The target is an HTH merR-type domain-containing protein from Chloroflexota.

Target sequence: MPIRINGSIYYRTAEAARIAGVSRSTLLRWVEKGIIEDTPRRDRRGWRLFTEEAVKEIKREASTVEESEQCGRVSGRQ

Starting antibody Fv, with each chain numbered sequentially: VH: EVQLQQSGAELVKPGASVKLSCTASGFTFSFFAVHWVKQRPEQGLEWIGRIGLNTGNTKYDPKFQGKATITADTSSNSAYLQLSSLTSEDTAVYYCSRVSLTGALDYWGQGTLVTVSA VL: DIQMTQSPSSLSASLGGKVTITCKASQDISKYLAWYQHKPGKGPRLLIHYGSKLQPGIPSRFSGSGSGRDYSFSISNLEPEDIATYYCLQTYSLATFGGGTKLEIK

The predicted pose of the binder on its target:
Amino acid sequence: MPIRINGSIYYRTAEAARIAGVSRSTLLRWVEKGIIEDTPRRDRRGWRLFTEEAVKEIKREASTVEESEQCGRVSGRQ
Amino acid sequence: EVQLQQSGAELVKPGASVKLSCTASGFTFSFFAVHWVKQRPEQGLEWIGRIGLNTGNTKYDPKFQGKATITADTSSNSAYLQLSSLTSEDTAVYYCSRVSLTGALDYWGQGTLVTVSA
Amino acid sequence: DIQMTQSPSSLSASLGGKVTITCKASQDISKYLAWYQHKPGKGPRLLIHYGSKLQPGIPSRFSGSGSGRDYSFSISNLEPEDIATYYCLQTYSLATFGGGTKLEIK
């Protein structure tokens, strides 16, 4: 569920991953490995808040990676 | 079009410091780390470190701790490499690059030659 | 700290031939390994990412394979433009380049 703060839209990790078309564990691994930068914004319980702009950029880049993987995989429906 | 533009060549004296810049166009660094790489004449490539513009978090190869300082300025979409206490060992071409979601460095700057000469 | 051992350090091969370069990591790097071409006066060029994935715009005569600690890179149908130094790079933990392989074509 999107979260609106001062007119801006934010997403928690699970929703950010869903919108970007990747698993939650994949998104967290990218953050852990420094492949993408961790968001500096947290909610009151300490959970990550991703900006709408960040999620769109991650989605765009994830589509590029997915396209490359499909070229290299024979059975992508397993 | 994605481009990384680096600052121009530097001729500096031993013991001095130098600050190199890397500016992105066609994307923002704020979601992807910027990496710095050293290439010495007749030598291989060496990874120096990385910085995330969004968090300011840095990581360095231990060989460059105390030698290199990586900083960033999100307002100018730029990253910087400062090298201190220069010696002849610091004469090299320095590249900036960004990391992709595959963990590869996919876009590279043109390189900045630093020459340390007495 | 992950060490990368790249072999061989130099190669000489004929046009139209095939060469293979290897990199071995000191620990499992889960395919976070890329291959680069580096020519004098130019920045490095990404060829292969994630162990085996061909970068868009790179000819298919370049290939990569491997997993875990052991990775291979090959160039088939060698062309004069392939004269360069080739490097692997792991980015699983920090980042480490292999020592490089200088390719000459005779």

All structures here are computed, as is every call on whether a mutation helps, hurts or preserves binding; nothing was measured.

The first step is heavy F31P/F32L, in CDR-H1. The starting design has no reliable placement on the target, so neither phenylalanine has contacts to go on. Predicted binding increases greatly, and both mutations are carried forward. Heavy P31 nestles against target I36, A54, E57 and I58 and makes a backbone-to-backbone hydrogen bond with E37, while heavy L32 lies against target I35 and E61. Compact nonpolar side chains probably let the loop approach closely enough to pair backbones, though the credit can't be split between them.

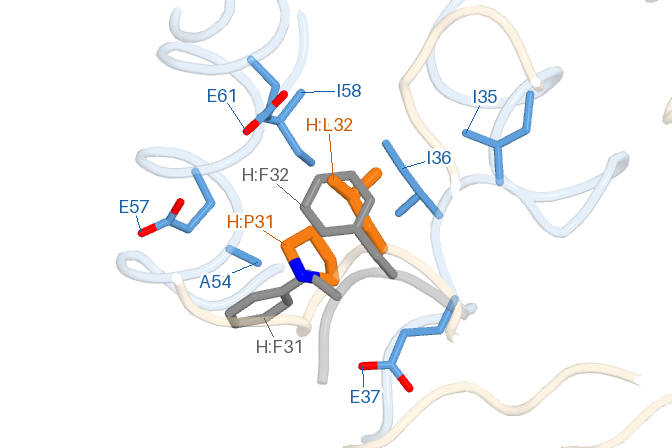
Heavy F31P/F32L with target I35, I36, E37, A54, E57, I58 and E61; old side chains are gray, new ones orange and target residues blue. Each close-up shows one of several predicted models, with close polar atoms joined by dashes; the text counts only contacts that most of the models share.

Light Y50D replaces a CDR-L2 tyrosine that has no consistent contact with the target. It makes predicted binding stronger and is kept. Light Y32 now leans on target K33, but the new aspartate sits near target E69, where like charges should repel. Its own contacts don't explain the gain, which may come from removing the tyrosine ring.

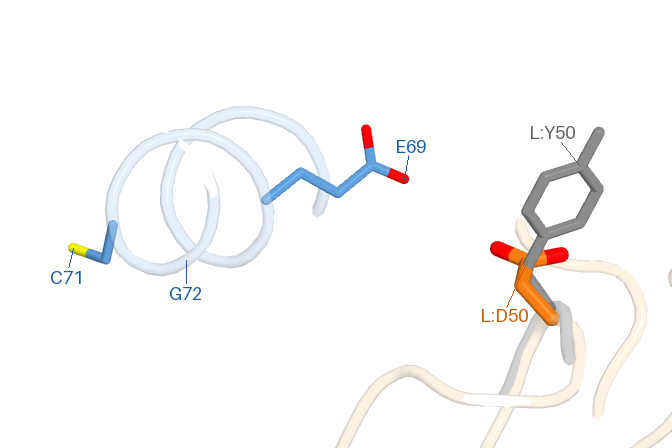
Light Y50D with target E69, C71 and G72.

Heavy G52D adds an acidic side chain to CDR-H2, where the glycine only grazes target E37. With it present, the binder's hold is expected to loosen drastically, so G52 stays. The model can no longer place the antibody with confidence. Charge repulsion, crowding or the loss of glycine's backbone freedom could each be responsible.

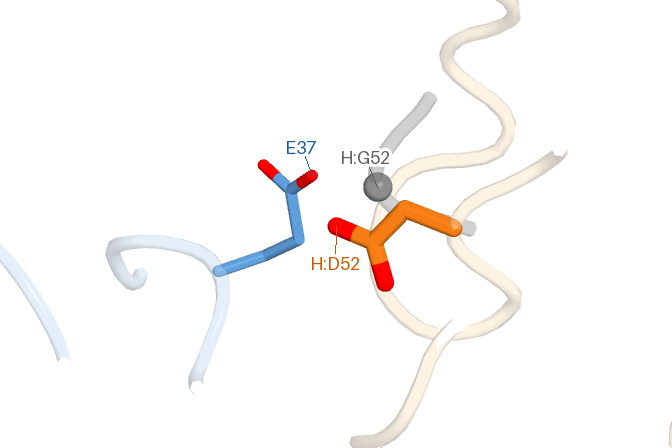
Heavy G52D with target E37.

Light Y32W enlarges the CDR-L1 ring that rests on target K33. Against the best design so far, the prediction is roughly a tie, and the tyrosine stays. Tryptophan keeps K33 and reaches target R29 and I35, while light P56 settles against target S68. Touching more of the target doesn't automatically pay.

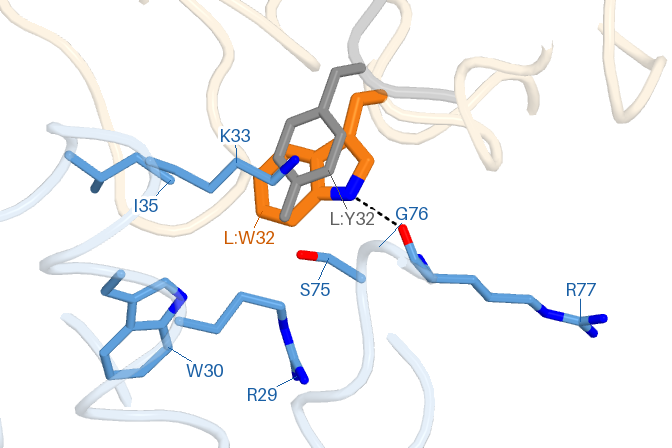
Light Y32W with target R29, W30, K33 and I35, plus S75 to R77.

Light Y32F takes the same tyrosine, still against target K33, and removes its hydroxyl. Predicted affinity is diminished, and the mutation is dropped. The ring still meets K33 and light P56 again meets target S68, so the contacts don't account for the loss. Tyrosine and tryptophan both carry a polar group, which this site may prefer.

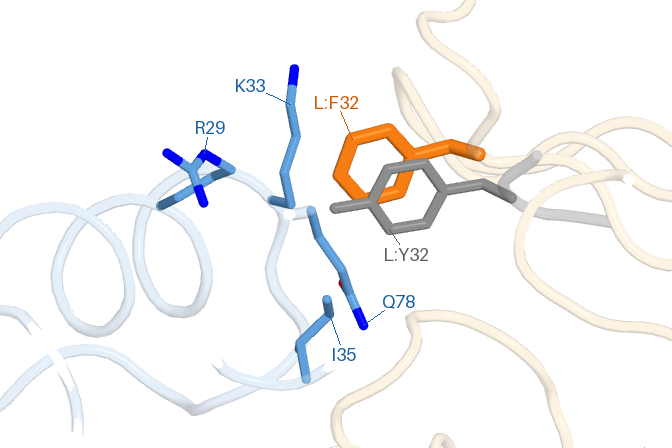
Light Y32F with target R29, K33, I35 and Q78.

Heavy G52Y tries a large, uncharged ring in place of the glycine skimming target E37. The computed verdict is a badly impaired binder, and it is discarded. Again no trustworthy pose emerges. Charge alone can't explain both substitutions here, so limited room or backbone geometry looks more likely.

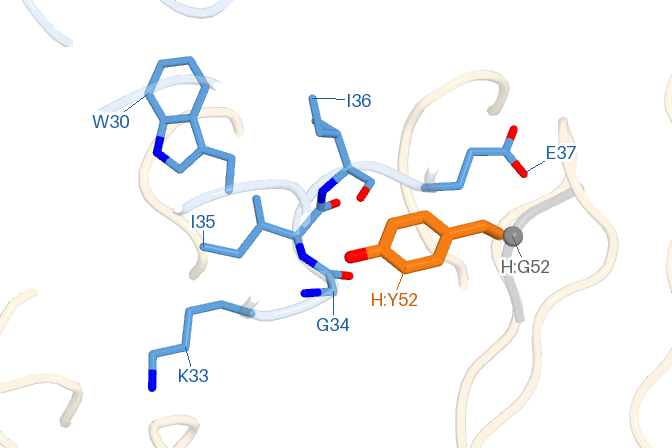
Heavy G52Y laid onto the earlier design's pose, with target W30 and K33 to E37.

Heavy S30R swaps out a CDR-H1 serine that hydrogen-bonds to target E37. Predicted binding decreases, so the serine remains. The arginine lies along target E57 and forms a salt bridge with it. Elsewhere, heavy P31 trades target A54 for E61, heavy L101 gains target V65, and light D50 is no longer close to target E69. My reading is that the salt bridge doesn't repay the lost E37 bond and the shift in seating.

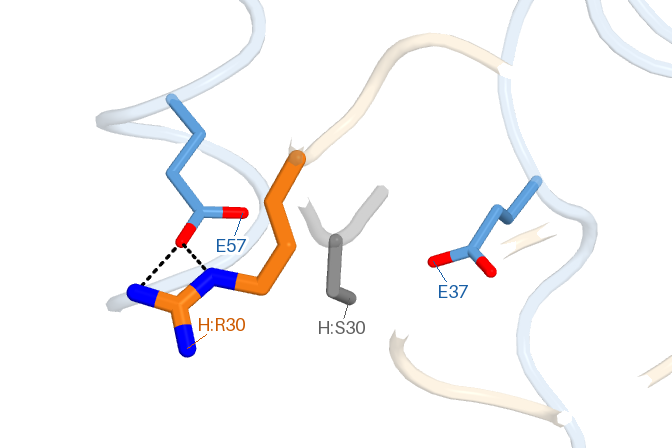
Heavy S30R with target E37 and E57.

Heavy P31Y replaces the proline tucked against target I36, A54, E57 and I58 and backbone-bonded to E37. This makes modelled binding much weaker, and P31 stays. Tyrosine keeps the backbone bond, A54 and E57, but loses both isoleucines. Heavy S30 also loses its bond to target E37, and heavy T55 leaves target P40. Heavy F29 picks up target E57, and light K53 ends up near the like-charged target R77. The ring seems too large to sit where proline does, disturbing its neighbors too.

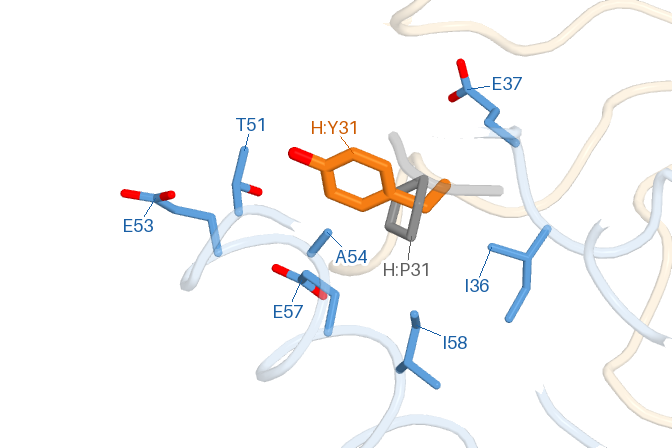
Heavy P31Y with target I36, E37, T51, E53, A54, E57 and I58.

Heavy G52P puts a compact, rigid residue at the glycine beside target E37. The binder's grip is predicted to loosen severely, so it isn't adopted. Once more the antibody has no dependable placement. With acidic, aromatic and cyclic replacements all faring alike, the loop probably needs glycine's tiny size or its unusual backbone angles.

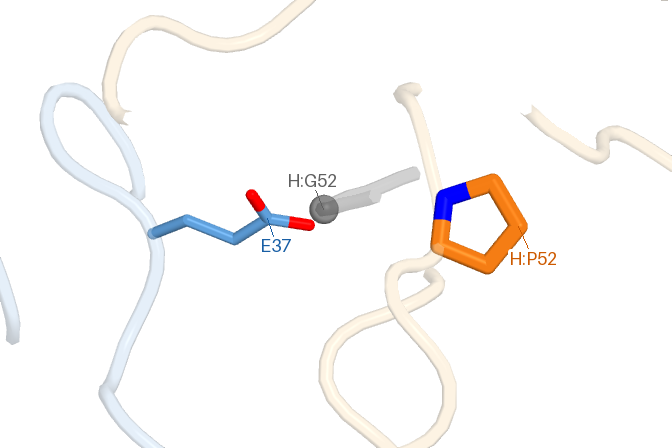
Heavy G52P with target E37.

Heavy T102L changes a CDR-H3 threonine that sits against target V65. The predicted advantage goes to the best design so far, by a wide margin, and T102 stays. Leucine still touches V65, but heavy T55 loses target P40 and light D50 is no longer near target E69. Leucine next to valine sounds attractive, yet these distant changes suggest that the longer side chain nudges the whole antibody out of position.

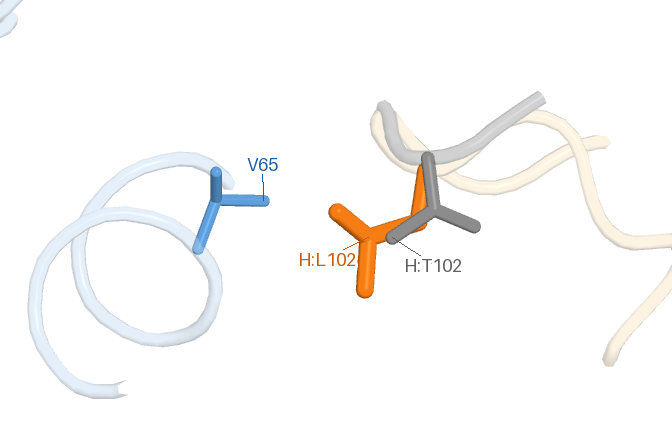
Heavy T102L with target V65.

Light P56Q alters a CDR-L2 proline that just brushes target S68. Predicted affinity is about retained, and the proline is left in place. Glutamine finds no lasting partner, which suggests that this edge of the interface contributes little.

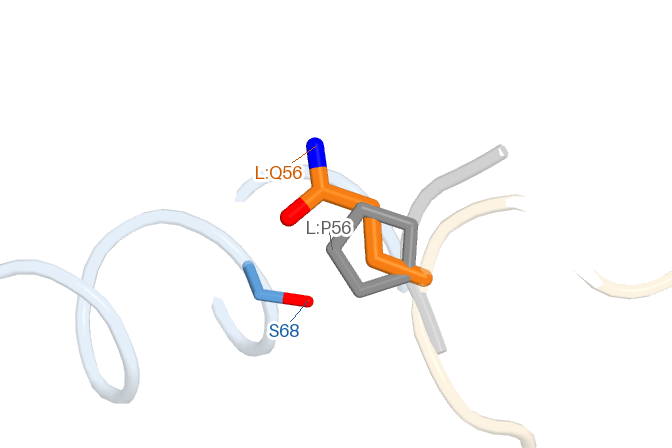
Light P56Q with target S68.

Heavy L53P changes a CDR-H2 leucine whose hydrogen bond to target E37 involves the backbone. The computed verdict is an improved binder, and this becomes the best design so far. Proline has no backbone NH to donate and only grazes E37, so the contacts don't explain the gain. It may stiffen the loop in a shape that suits binding.

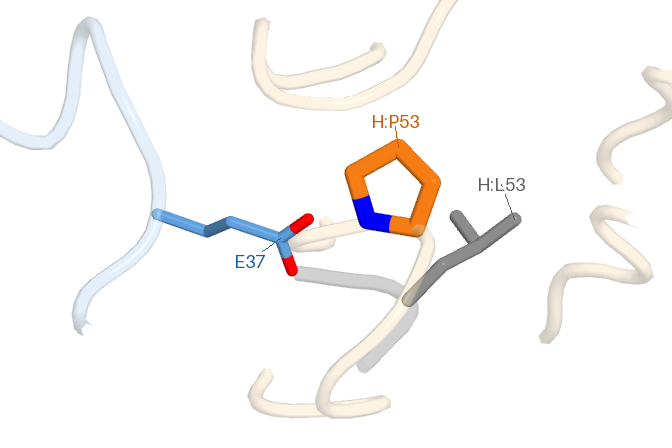
Heavy L53P with target E37.

Heavy A33L enlarges a CDR-H1 alanine that pairs its backbone with that of target I35. There is essentially no change in predicted binding, so A33 stays. Leucine preserves the bond and adds contact with target G34, I36 and E37. The backbone pairing, which either residue supplies, is probably what matters.

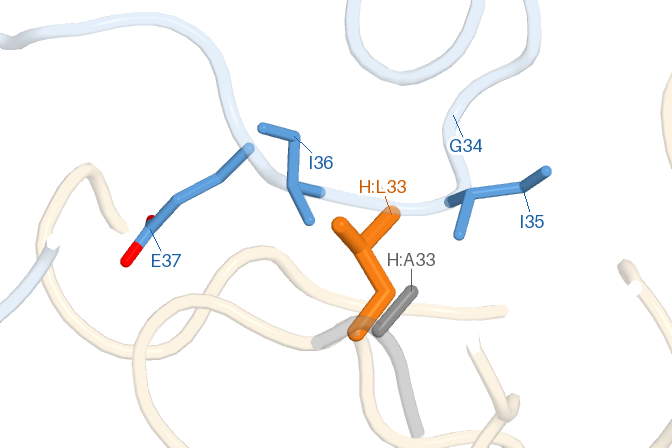
Heavy A33L with target G34, I35, I36 and E37.

Heavy L32H/G103I changes both the leucine lying on target I35 and E61 and a CDR-H3 glycine that skims I35. The pair makes predicted binding far weaker, and neither is kept. The variant can't be positioned with any certainty. Histidine may be too polar against I35, or isoleucine too bulky beside it, but this step can't separate the two.

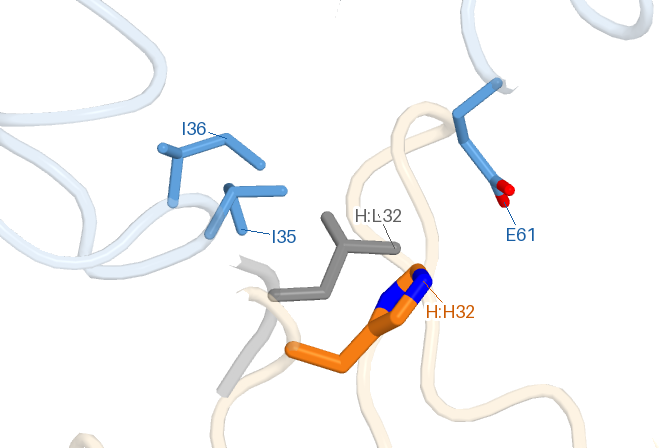
Heavy L32H with target I35, I36 and E61.

Light D50L replaces the aspartate near target E69 with a nonpolar side chain. The binder's hold is expected to stay about the same, and D50 remains. Leucine removes the like-charge pairing but makes no stable contact. Since such different residues perform alike, the earlier gain here more likely came from losing tyrosine than from adding a charge.

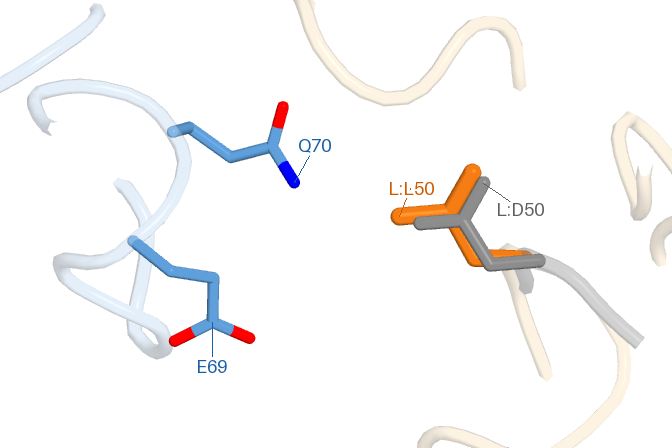
Light D50L with target E69 and Q70.

Heavy G103A/light Y92F adds a methyl to the glycine near target I35 and removes the hydroxyl from a CDR-L3 tyrosine, which rests on target K33 and shares a backbone hydrogen bond with it. The prediction is about level with the best design so far, and neither is carried forward. Heavy A103 now sits against I35, and light F92 keeps both interactions with K33. Each looks tolerated, although opposing effects could be cancelling.

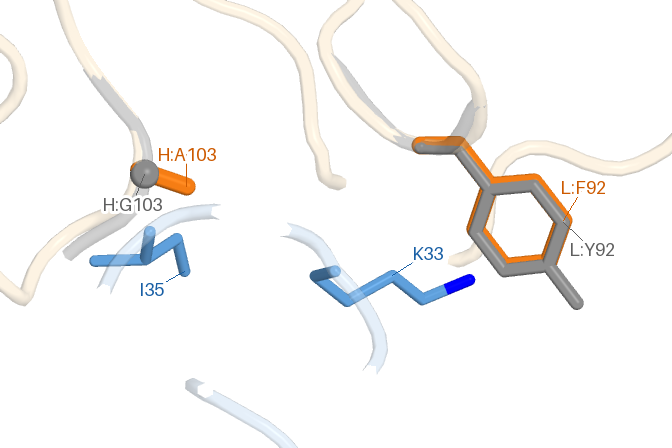
Heavy G103A/light Y92F with target K33 and I35.

Light K53N replaces a CDR-L2 lysine that forms a salt bridge with target E69. Computed affinity is largely retained, and the lysine stays. Asparagine hardly reaches E69, so the bridge seems dispensable, as surface charge pairs competing with water often are.

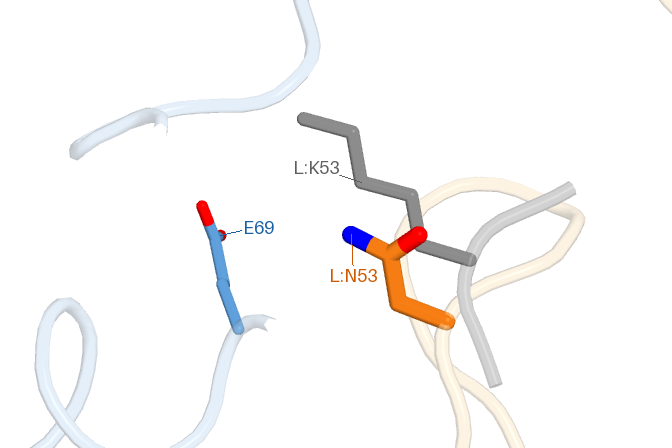
Light K53N with target E69.

Heavy S100D puts a charge on a CDR-H3 serine that has only glancing contact with target I35. The model rates it a roughly equivalent binder, and S100 is retained. Aspartate makes the same marginal contact, so the side chain probably has little role at the interface.

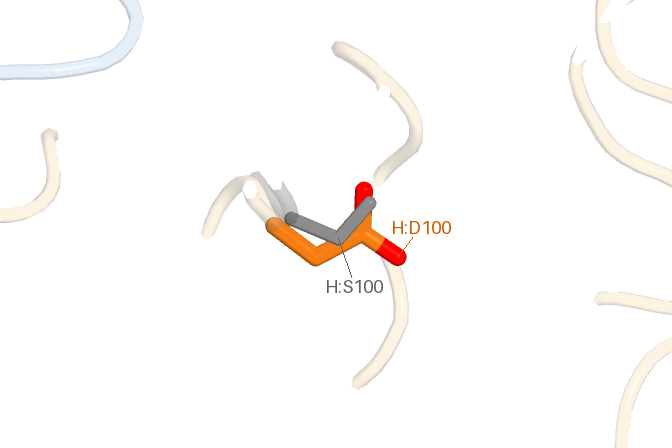
Heavy S100D, with no target residue close enough to draw.

The best design overall carries heavy F31P/F32L/L53P and light Y50D. It has a confidently modelled interface and is predicted to bind far better than the start.

Final sequence: VH: EVQLQQSGAELVKPGASVKLSCTASGFTFSPLAVHWVKQRPEQGLEWIGRIGPNTGNTKYDPKFQGKATITADTSSNSAYLQLSSLTSEDTAVYYCSRVSLTGALDYWGQGTLVTVSA VL: DIQMTQSPSSLSASLGGKVTITCKASQDISKYLAWYQHKPGKGPRLLIHDGSKLQPGIPSRFSGSGSGRDYSFSISNLEPEDIATYYCLQTYSLATFGGGTKLEIK

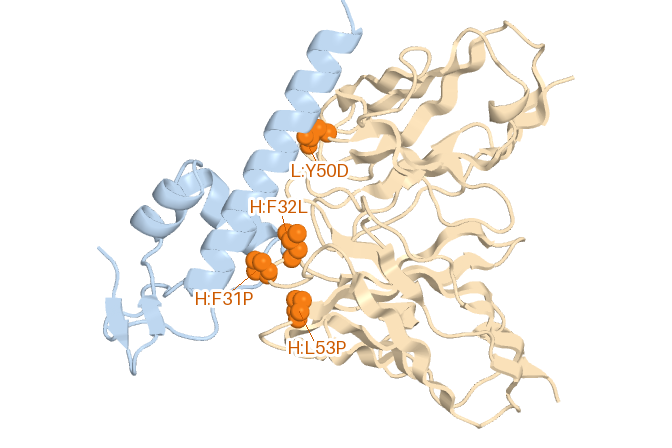
The whole final complex, with the target pale blue, the binder pale orange and side chains that differ from the start as orange spheres.

The predictions favor a binder that fits closely along the target's I35 to E37 loop and the helix beside it. In CDR-H1, that means compact nonpolar residues at heavy P31 and L32, with the backbones of heavy P31 and A33 pairing with target E37 and I35. Small polar side chains suit target E37, which takes hydrogen bonds from heavy S30, N54 and T55, and CDR-H2 does best with glycine at 52 and proline at 53.

In CDR-H3, heavy V99 covers target I35, heavy L101 meets target W30, I36, E61 and A62, and heavy R98 forms a salt bridge with E61, though none of these was varied. Short heavy T102 suits target V65. Target K33 is met by aromatic rings at light 32 and 92, with tyrosine or tryptophan preferred at 32. The edge near target S68 and E69 is more forgiving, though aspartate or leucine is favored over tyrosine at light 50.

The predictions argue against replacing heavy G52, against arginine at heavy 30, tyrosine at heavy 31 or leucine at heavy 102, and against combining heavy L32H/G103I. Extra contacts or a new salt bridge are not expected to help if they unsettle the close fit around target I35 to E37.